Substitutions in a nanobody directed at a Vibrio YhcH/YjgK/YiaL family protein

The target is a YhcH/YjgK/YiaL family protein from an unclassified Vibrio.

Target sequence: MHIGNLGNLALSSQLHPIVKDILNTVAEMIQRNDLPDGKRHLQEDVFLFTAEVDTETLDLRRSEIHNDFMDIQILLDGEERFGYSYKGYETVTDNQLDSNDIAFVDNVIDEKYVDLTAGDFIIFYPNQPHRPLICVDSPKAIKKMVVKINKKILS

Starting nanobody, numbered sequentially along the chain: QLQLQESGPGLVKPSETLSLTCTVSGGSVTDVKNYWGWIRQPPGKGLEWIGHIYASGSTKYEPSLENRVTISVDTSKNQFSLKLSSVTAADTAVYYCARVNQVTYQQHRGQGTLVTVSS

Predicted starting complex, target first:
Amino acid sequence: MHIGNLGNLALSSQLHPIVKDILNTVAEMIQRNDLPDGKRHLQEDVFLFTAEVDTETLDLRRSEIHNDFMDIQILLDGEERFGYSYKGYETVTDNQLDSNDIAFVDNVIDEKYVDLTAGDFIIFYPNQPHRPLICVDSPKAIKKMVVKINKKILS
Amino acid sequence: QLQLQESGPGLVKPSETLSLTCTVSGGSVTDVKNYWGWIRQPPGKGLEWIGHIYASGSTKYEPSLENRVTISVDTSKNQFSLKLSSVTAADTAVYYCARVNQVTYQQHRGQGTLVTVSS
């Protein structure tokens, strides 16, 4: 897991070179307001999309994992709380890993929280439980970009 | 292109059951990426969440409505439905059906249908 800001990528200089190149490309896309509604591939095994969505109270949000792709989640407008864990989870409640590279999980162990605002980004690696779209104070509309990178190109 | 269309009676008598159907086209109610929901807007008020159903059949409902609401899916007709029992004048609203993609967070809402609860 890594937390950074698109306005200060110097603090993200130790990331994998491919991840840094993608972050620079996405930062330029955001600066020119190139924000795809649907799925857009930047290259083979790297795609992104933009979402306008409401945050919700913690009790309505599910924690999720991915097997093949890592997430770069970027706040464009508003604020979002993320739950996460380094210790794992006890239960898989909805397993779509084979079809959609996502599974929803319960009983997340020692879950921690971080709040992001516009320009901030967070990277979740495969198999790390994370709970997006938690409201900070109350449910509000936010805008975010999600970048998906297949782990196979990072080895 | 995903489209959602609400249908059902525009007028319901007090104490009876409000029943609405949402017809889905350009997609499938069985797509596990989505959950399907109902929201409403009473006259002069903001949007109120009623509940939603996952492809698994699992449901979540607004706690104040939980005892009166049922959301279900008809896969053979590519539809999902709302039943709200024991209605009163307070249930008069524009009712919207909705889809949320759990993977991409994309949201889509129908045009809405007015339901009036009146004698």
């Amino acid at each position: 897991m890594h937390i950074g800001n698109l306005g200060n990528l110097a603090l993200s200089s130790q990331l994998h070179p491919i991840v840094k190149d993608i972050l620079n490309t996405v930062a330029e896309m955001i600066q020119r307001n190139d924000l795809p509604d649907g799925k857009r591939h930047l290259q083979e095994d790297v795609f992104l999309f933009t979402a306008e969505v409401d945050t919700e109270t913690l009790d309505l949000r599910r924690s999720e994992i991915h097997n093949d792709f890592m997430d770069i989640q970027i706040l464009l407008d508003g604020e979002e709380r993320f739950g996460y864990s380094y210790k794992g989870y006890e239960t898989v409640t909805d397993n779509q890993l084979d079809s959609n590279d996502i599974a929803f999980v319960d009983n997340v162990i020692d879950e921690k929280y971080v709040d992001l605002t516009a320009g901030d980004f967070i990277i979740f690696y495969p198999n790390q439980p994370h709970r997006p779209l938690i409201c900070v104070d109350s449910p509000k509309a936010i805008k975010k970009m999600v970048v998906k990178i297949n782990k196979k190109i990072l080895s | 292109q995903l489209q959602l269309q609400e249908s059902g009676p525009g007028l319901v008598k007090p104490s009876e059951t409000l029943s609405l159907t949402c017809t889905v086209s350009g997609g499938s109610v069985t797509d596990v990426k989505n959950y399907w929901g109902w929201i409403r807007q009473p006259p002069g008020k903001g949007l109120e969440w009623i509940g939603h159903i996952y492809a698994s059949g699992s449901t979540k409902y607004e706690p104040s409505l939980e005892n009166r609401v049922t959301i279900s899916v008809d896969t053979s007709k590519n539809q999902f439905s709302l039943k709200l029992s024991s209605v009163t004048a307070a249930d008069t609203a524009v009712y919207y059906c909705a889809r949320v993609n759990q993977v991409t967070y994309q949201q889509h809402r129908g045009q809405g249908t007015l339901v009036t609860v009146s004698s």

All structures and effects on binding come from predicting and scoring the complexes, not from measurement.

The first variant combines Y35N in CDR1, Y54G in CDR2 and T104Q in CDR3, and scores below the starting design, which remains the reference (the best design so far). In the reference, binder Tyr54 lies against target Arg62, Thr104 rests on target Phe49, and Tyr35 grazes target Glu56. The variant cannot be placed reliably on the target. Lost aromatic surface is a plausible cause, but the substitutions cannot be assessed separately.

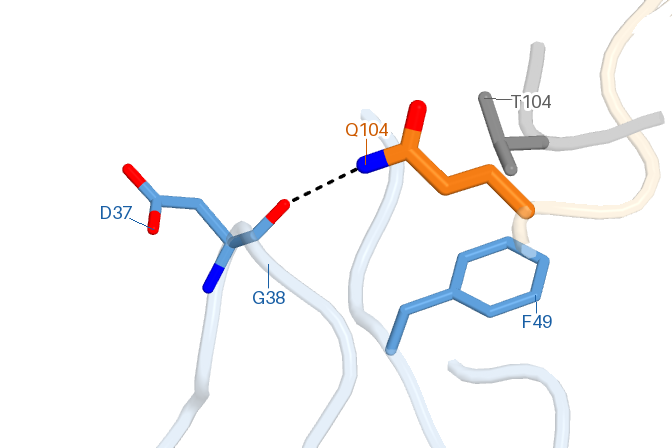
T104Q beside target Asp37, Gly38 and Phe49, with the old side chain gray, the new one orange and target residues blue. Each close-up shows one of several predicted models, with close polar atoms joined by dashes; the description keeps to bonds found in a majority of the models.

V32S in CDR1, with Q102E and V103R in CDR3, gives a large predicted gain, and this variant becomes the reference. Binder Glu102 turns the glutamine's hydrogen bond to target Arg62 into a salt bridge and still packs against target Phe104. Ser32 keeps the backbone hydrogen bond to target Gln96 and trades valine's packing there for a hydrogen bond to target Asn100, against which Arg103 packs as Val103 did. Elsewhere, binder Tyr35 gains a hydrogen bond to target Arg61, while binder Trp49 and His52 engage target Glu56. Adding a complementary charge with little change of shape may explain the gain, although no substitution is isolated.

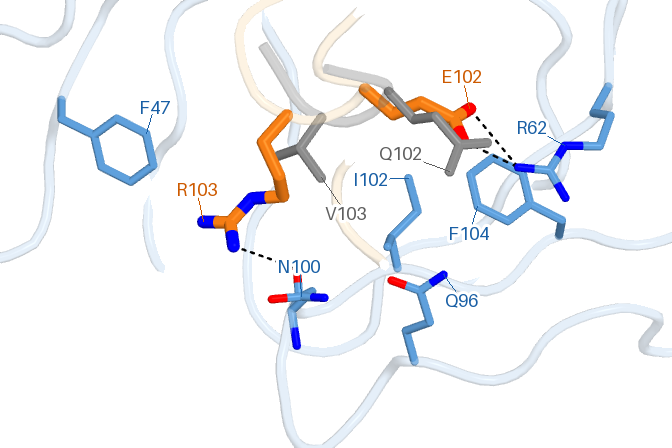
Q102E and V103R with target Arg62, Gln96, Asn100 and Phe104.

Q107Y, in CDR3, is predicted to destabilize the complex. The binder glutamine hydrogen-bonds to and packs against target Asp54, whereas tyrosine only brushes target Glu52 and Asp54. Binder Tyr105 picks up target Ala51, but His52 loses a hydrogen bond to the backbone of target Leu60. A flexible amide seems to suit this acidic strand better than a bulky ring.

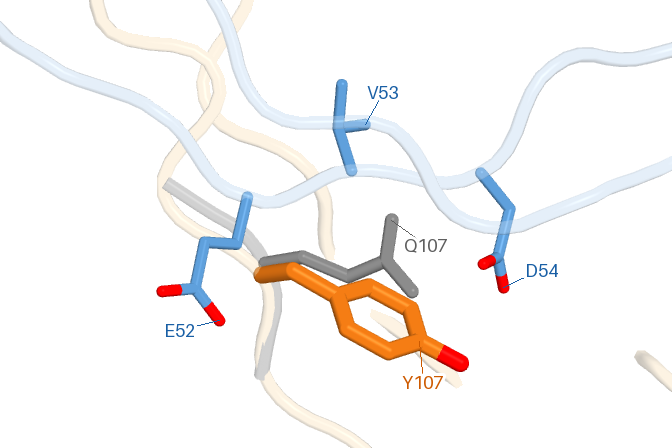
Q107Y beside target Glu52, Val53 and Asp54.

Y61E, in CDR2, is predicted to be tolerated, scoring about level with the reference, and is not retained. Both side chains make only marginal contact with target Leu60, which probably explains why such different chemistry matters so little. The bond from binder His52 to that leucine's backbone disappears again, here without evident cost.

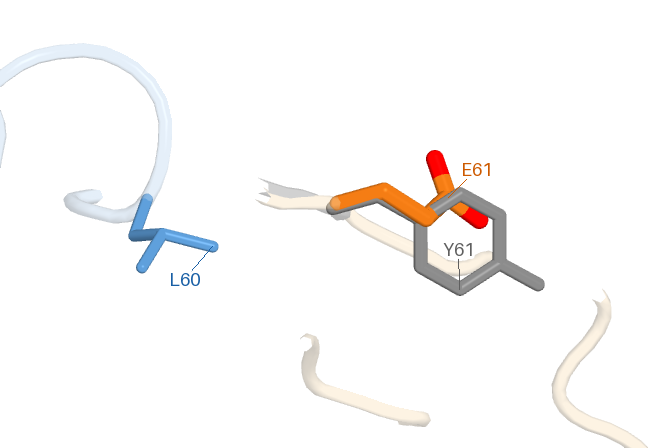
Y61E beside target Leu60.

Combining H52M in CDR2 with E102Y and R103V produces a large predicted loss. Binder Met52 still packs against target Leu60 but lacks the histidine's hydrogen bonds to its backbone and to target Glu56. Tyr102 hydrogen-bonds to target Gln96 and spreads over target Ile102 and Phe104, giving up the salt bridge. Val103 only skims target Phe49 and Asn100, and Gln106 gains a bond to the backbone of target Asp37. The new contacts apparently cannot replace the polar interactions lost at binder positions 52 and 102.

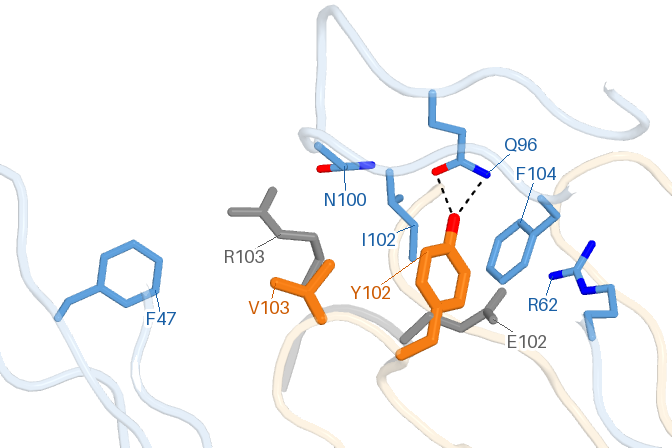
E102Y and R103V with target Arg62, Gln96, Asn100, Ile102 and Phe104.

A variant carrying Y54M and S56D in CDR2 and Y105W in CDR3 scores far below the reference. It has no dependable binding pose, so only the former contacts are informative. Binder Tyr54 packs against target Arg62, Ser56 has no consistent partner, and Tyr105 sits among target Val53, Leu133, Lys144 and Val146. Tryptophan may crowd that site, or methionine may be a poor replacement for a flat ring against arginine.

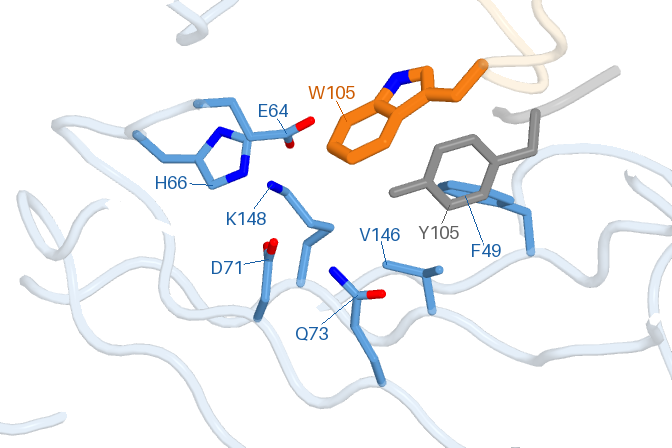
Y105W with target Phe49, Glu64, Gln73 and Val146.

H52Y alone is predicted to be strongly damaging. The binder tyrosine still hydrogen-bonds to target Glu56, but packs there instead of against target Leu60 and loses the backbone bond. Hydrogen bonds from binder Tyr35 to target Glu56 and from binder Glu62 to target Thr57 also vanish, as does the contact of Tyr105 with target Val146. New bonds form to target Gln96 and Asp37, but binder Glu102 approaches the like charge of target Asp94. Such scattered changes suggest that the larger ring shifts the whole binder.

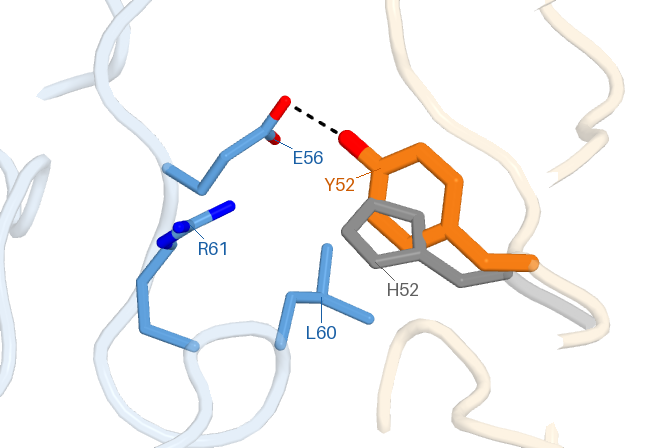
H52Y with target Glu56, Leu60 and Arg61.

With S32L, Y54E and Y105F together, the nanobody is much less likely to bind, by the model, and its orientation becomes uncertain. Leucine replaces the small binder serine that bonds to target Gln96 and Asn100, and phenylalanine removes the hydroxyl of binder Tyr105. Glutamate at binder position 54 could in principle pair with target Arg62, but offering that charge does not rescue this combination.

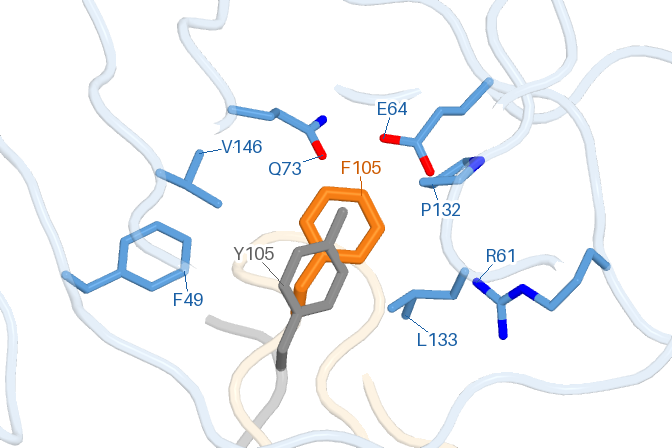
Y105F with target Gln73, Pro132, Leu133 and Val146.

Y54D, Y61I and Y105L are jointly predicted to destabilize the complex severely. The model settles on no convincing arrangement, leaving the new contacts unknown. The binder loses the rings that meet target Arg62 and the patch around target Leu133 and Val146. These are likelier causes than the change at binder position 61, which has already accepted glutamate.

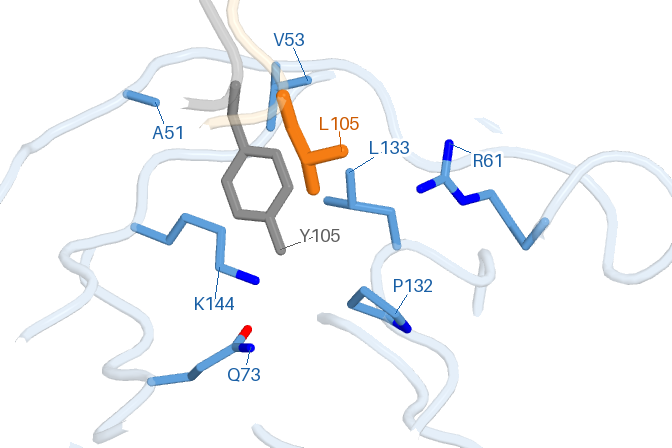
Y105L, superimposed on the reference pose, with target Val53, Pro132, Leu133 and Lys144.

Combining Y54D with E102I and Q107N also gives a large predicted loss, with no trustworthy pose. Target Arg62 is deprived of both its aromatic neighbor, binder Tyr54, and its salt-bridge partner, binder Glu102. Asparagine preserves the amide at binder position 107 but may be too short to reach target Asp54. Any of these could contribute.

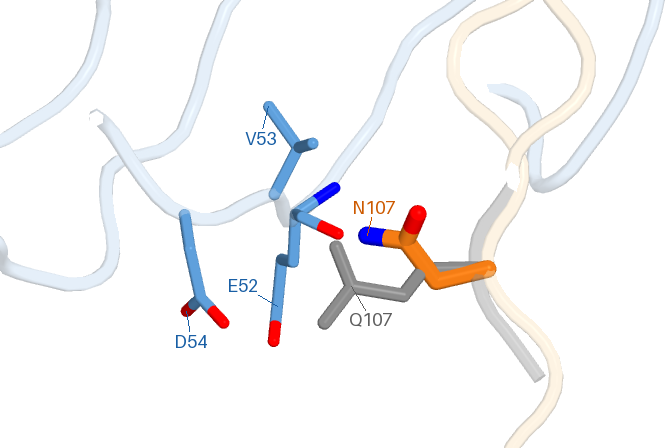
Q107N, superimposed on the reference pose, with target Glu52, Val53 and Asp54.

The variant with S32F, Y54K and E102D scores far below the reference. Like every variant so far that replaces binder Tyr54, it cannot be positioned with confidence. Lysine would bring a positive charge near target Arg62, aspartate shortens the acid that pairs with that arginine, and phenylalanine may not fit where serine meets target Gln96 and Asn100.

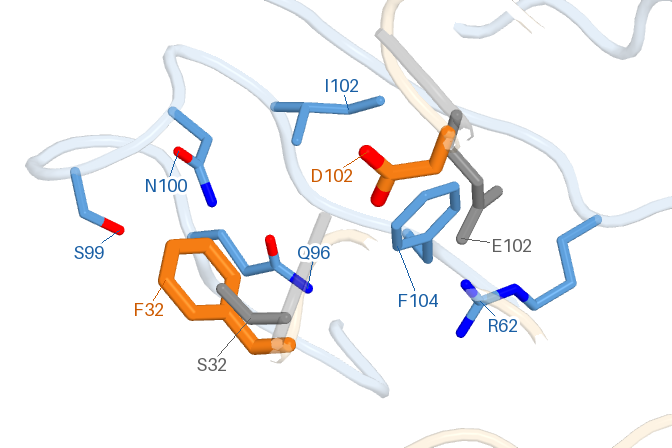
E102D and S32F, superimposed on the reference pose, with target Arg62, Gln96, Asn100 and Phe104.

Y105L on its own is predicted to be roughly neutral and is not carried forward. Where the binder tyrosine contacts target Val53, Leu133, Lys144 and Val146, leucine settles against target Phe49 and Ala51. Binder Tyr35 loses its hydrogen bond to target Glu56, and His52 its bond to the target Leu60 backbone. Alternative hydrophobic packing appears sufficient, which points toward Y54D, alone or in combination, as the cause of the earlier loss involving Y105L.

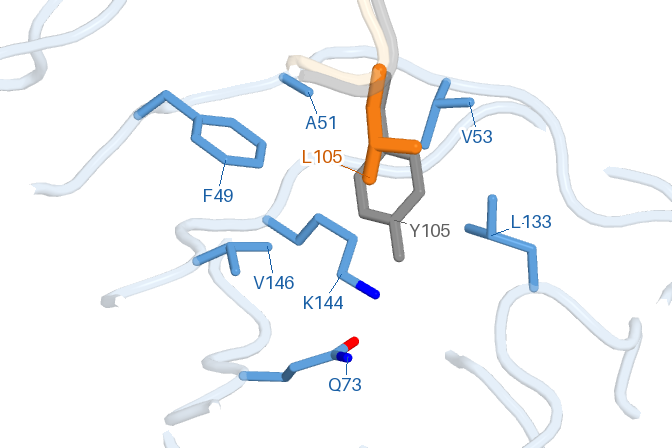
Y105L with target Phe49, Ala51, Val53, Leu133 and Val146.

R103V, which restores the starting residue, is predicted to be advantageous, and the variant becomes the reference. Valine packs against target Asn100, as arginine does. Binder Tyr105 exchanges target Val53 for Pro132, and His52 gives up its bond to the target Leu60 backbone. These contacts do not clearly explain the gain. The result does imply that the earlier improvement comes from V32S, Q102E or both, and that R103V is unlikely to cause the loss seen alongside H52M and E102Y.

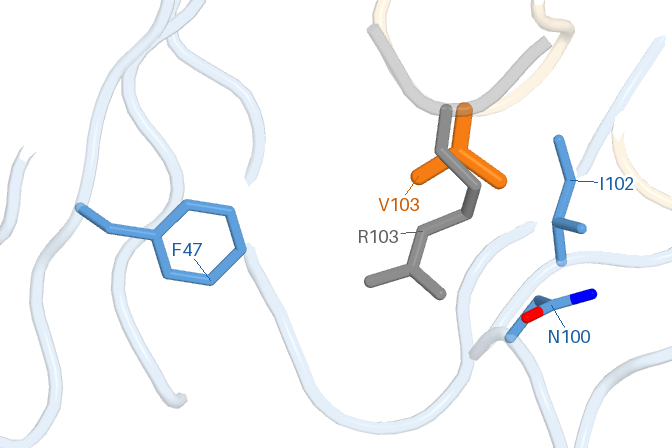
R103V with target Phe47, Asn100 and Ile102.

H52W makes the nanobody far less likely to bind, by the model. Tryptophan reproduces the histidine's hydrogen bond to target Glu56 and its packing against target Glu56 and Leu60. Around it, however, binder Tyr35 loses its bond to target Glu56, binder Val100 leaves target Val53, and binder Trp49 gains contact with target Pro139. As with tyrosine here, extra bulk probably disturbs the surrounding interface.

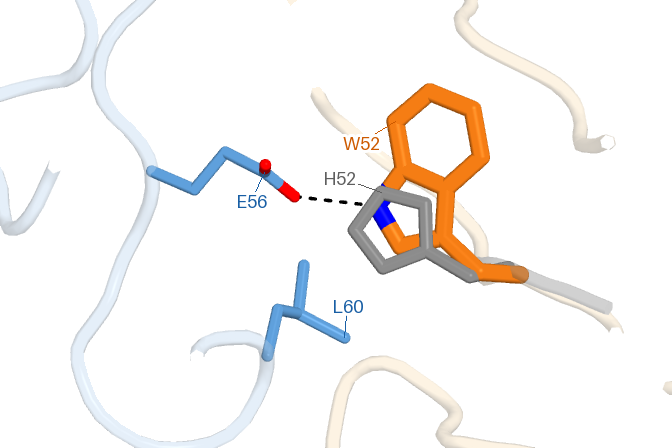
H52W with target Glu56 and Leu60.

S32T, together with V103I and Q106E in CDR3, yields a predicted loss and is not retained. Binder Thr32 adds a hydrogen bond to target Gln96, and Ile103 extends its packing from target Asn100 to Ile102. Glu106, however, loses the glutamine's bond to the backbone of target Asp37 and finds no stable partner. Target Val53 also exchanges binder Val100 for Tyr105. An acid that cannot donate a hydrogen bond, placed near an aspartate, is a plausible but unisolated cause.

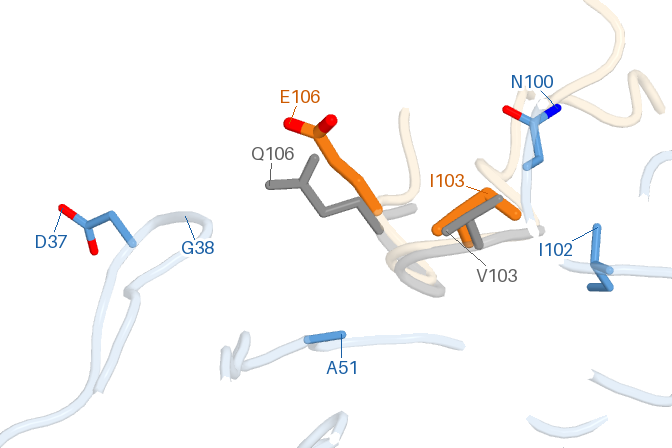
V103I and Q106E with target Asp37, Gly38, Asn100 and Ile102.

The best design overall is the reference produced by R103V. It differs from the start only by V32S and Q102E, scores far above it, and has a confidently predicted interface.

Final sequence: QLQLQESGPGLVKPSETLSLTCTVSGGSVTDSKNYWGWIRQPPGKGLEWIGHIYASGSTKYEPSLENRVTISVDTSKNQFSLKLSSVTAADTAVYYCARVNEVTYQQHRGQGTLVTVSS

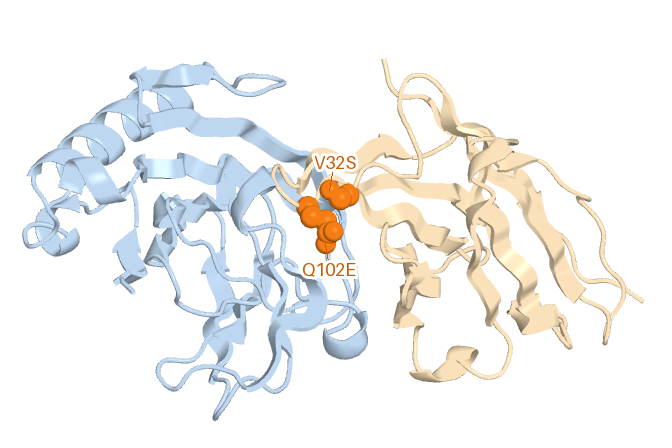
The final complex, with the target pale blue, the binder pale orange and the V32S and Q102E side chains as orange spheres.

Against this target, the predictions favor a binder that meets target Arg62 with glutamate at position 102 and tyrosine at 54, with a small serine at 32 beside target Gln96, although these positions are only ever changed in combinations. At target Glu56 and Leu60 they favor a compact, hydrogen-bonding histidine at binder position 52, supported by binder Tyr35 and framework Trp49. Neutral amides at binder positions 106 and 107 suit the backbone of target Asp37 and target Asp54, respectively, and the latter also forms a salt bridge with binder Arg109.

Valine is preferred to arginine at binder position 103. Binder position 105 accepts leucine or tyrosine, which in the final model combines hydrophobic packing with a hydrogen bond to target Gln73, and peripheral position 61 accepts glutamate. The predictions argue against larger rings at binder positions 52 and 107, and against combinations that remove Tyr54, replace Glu102 or put an acid at 106.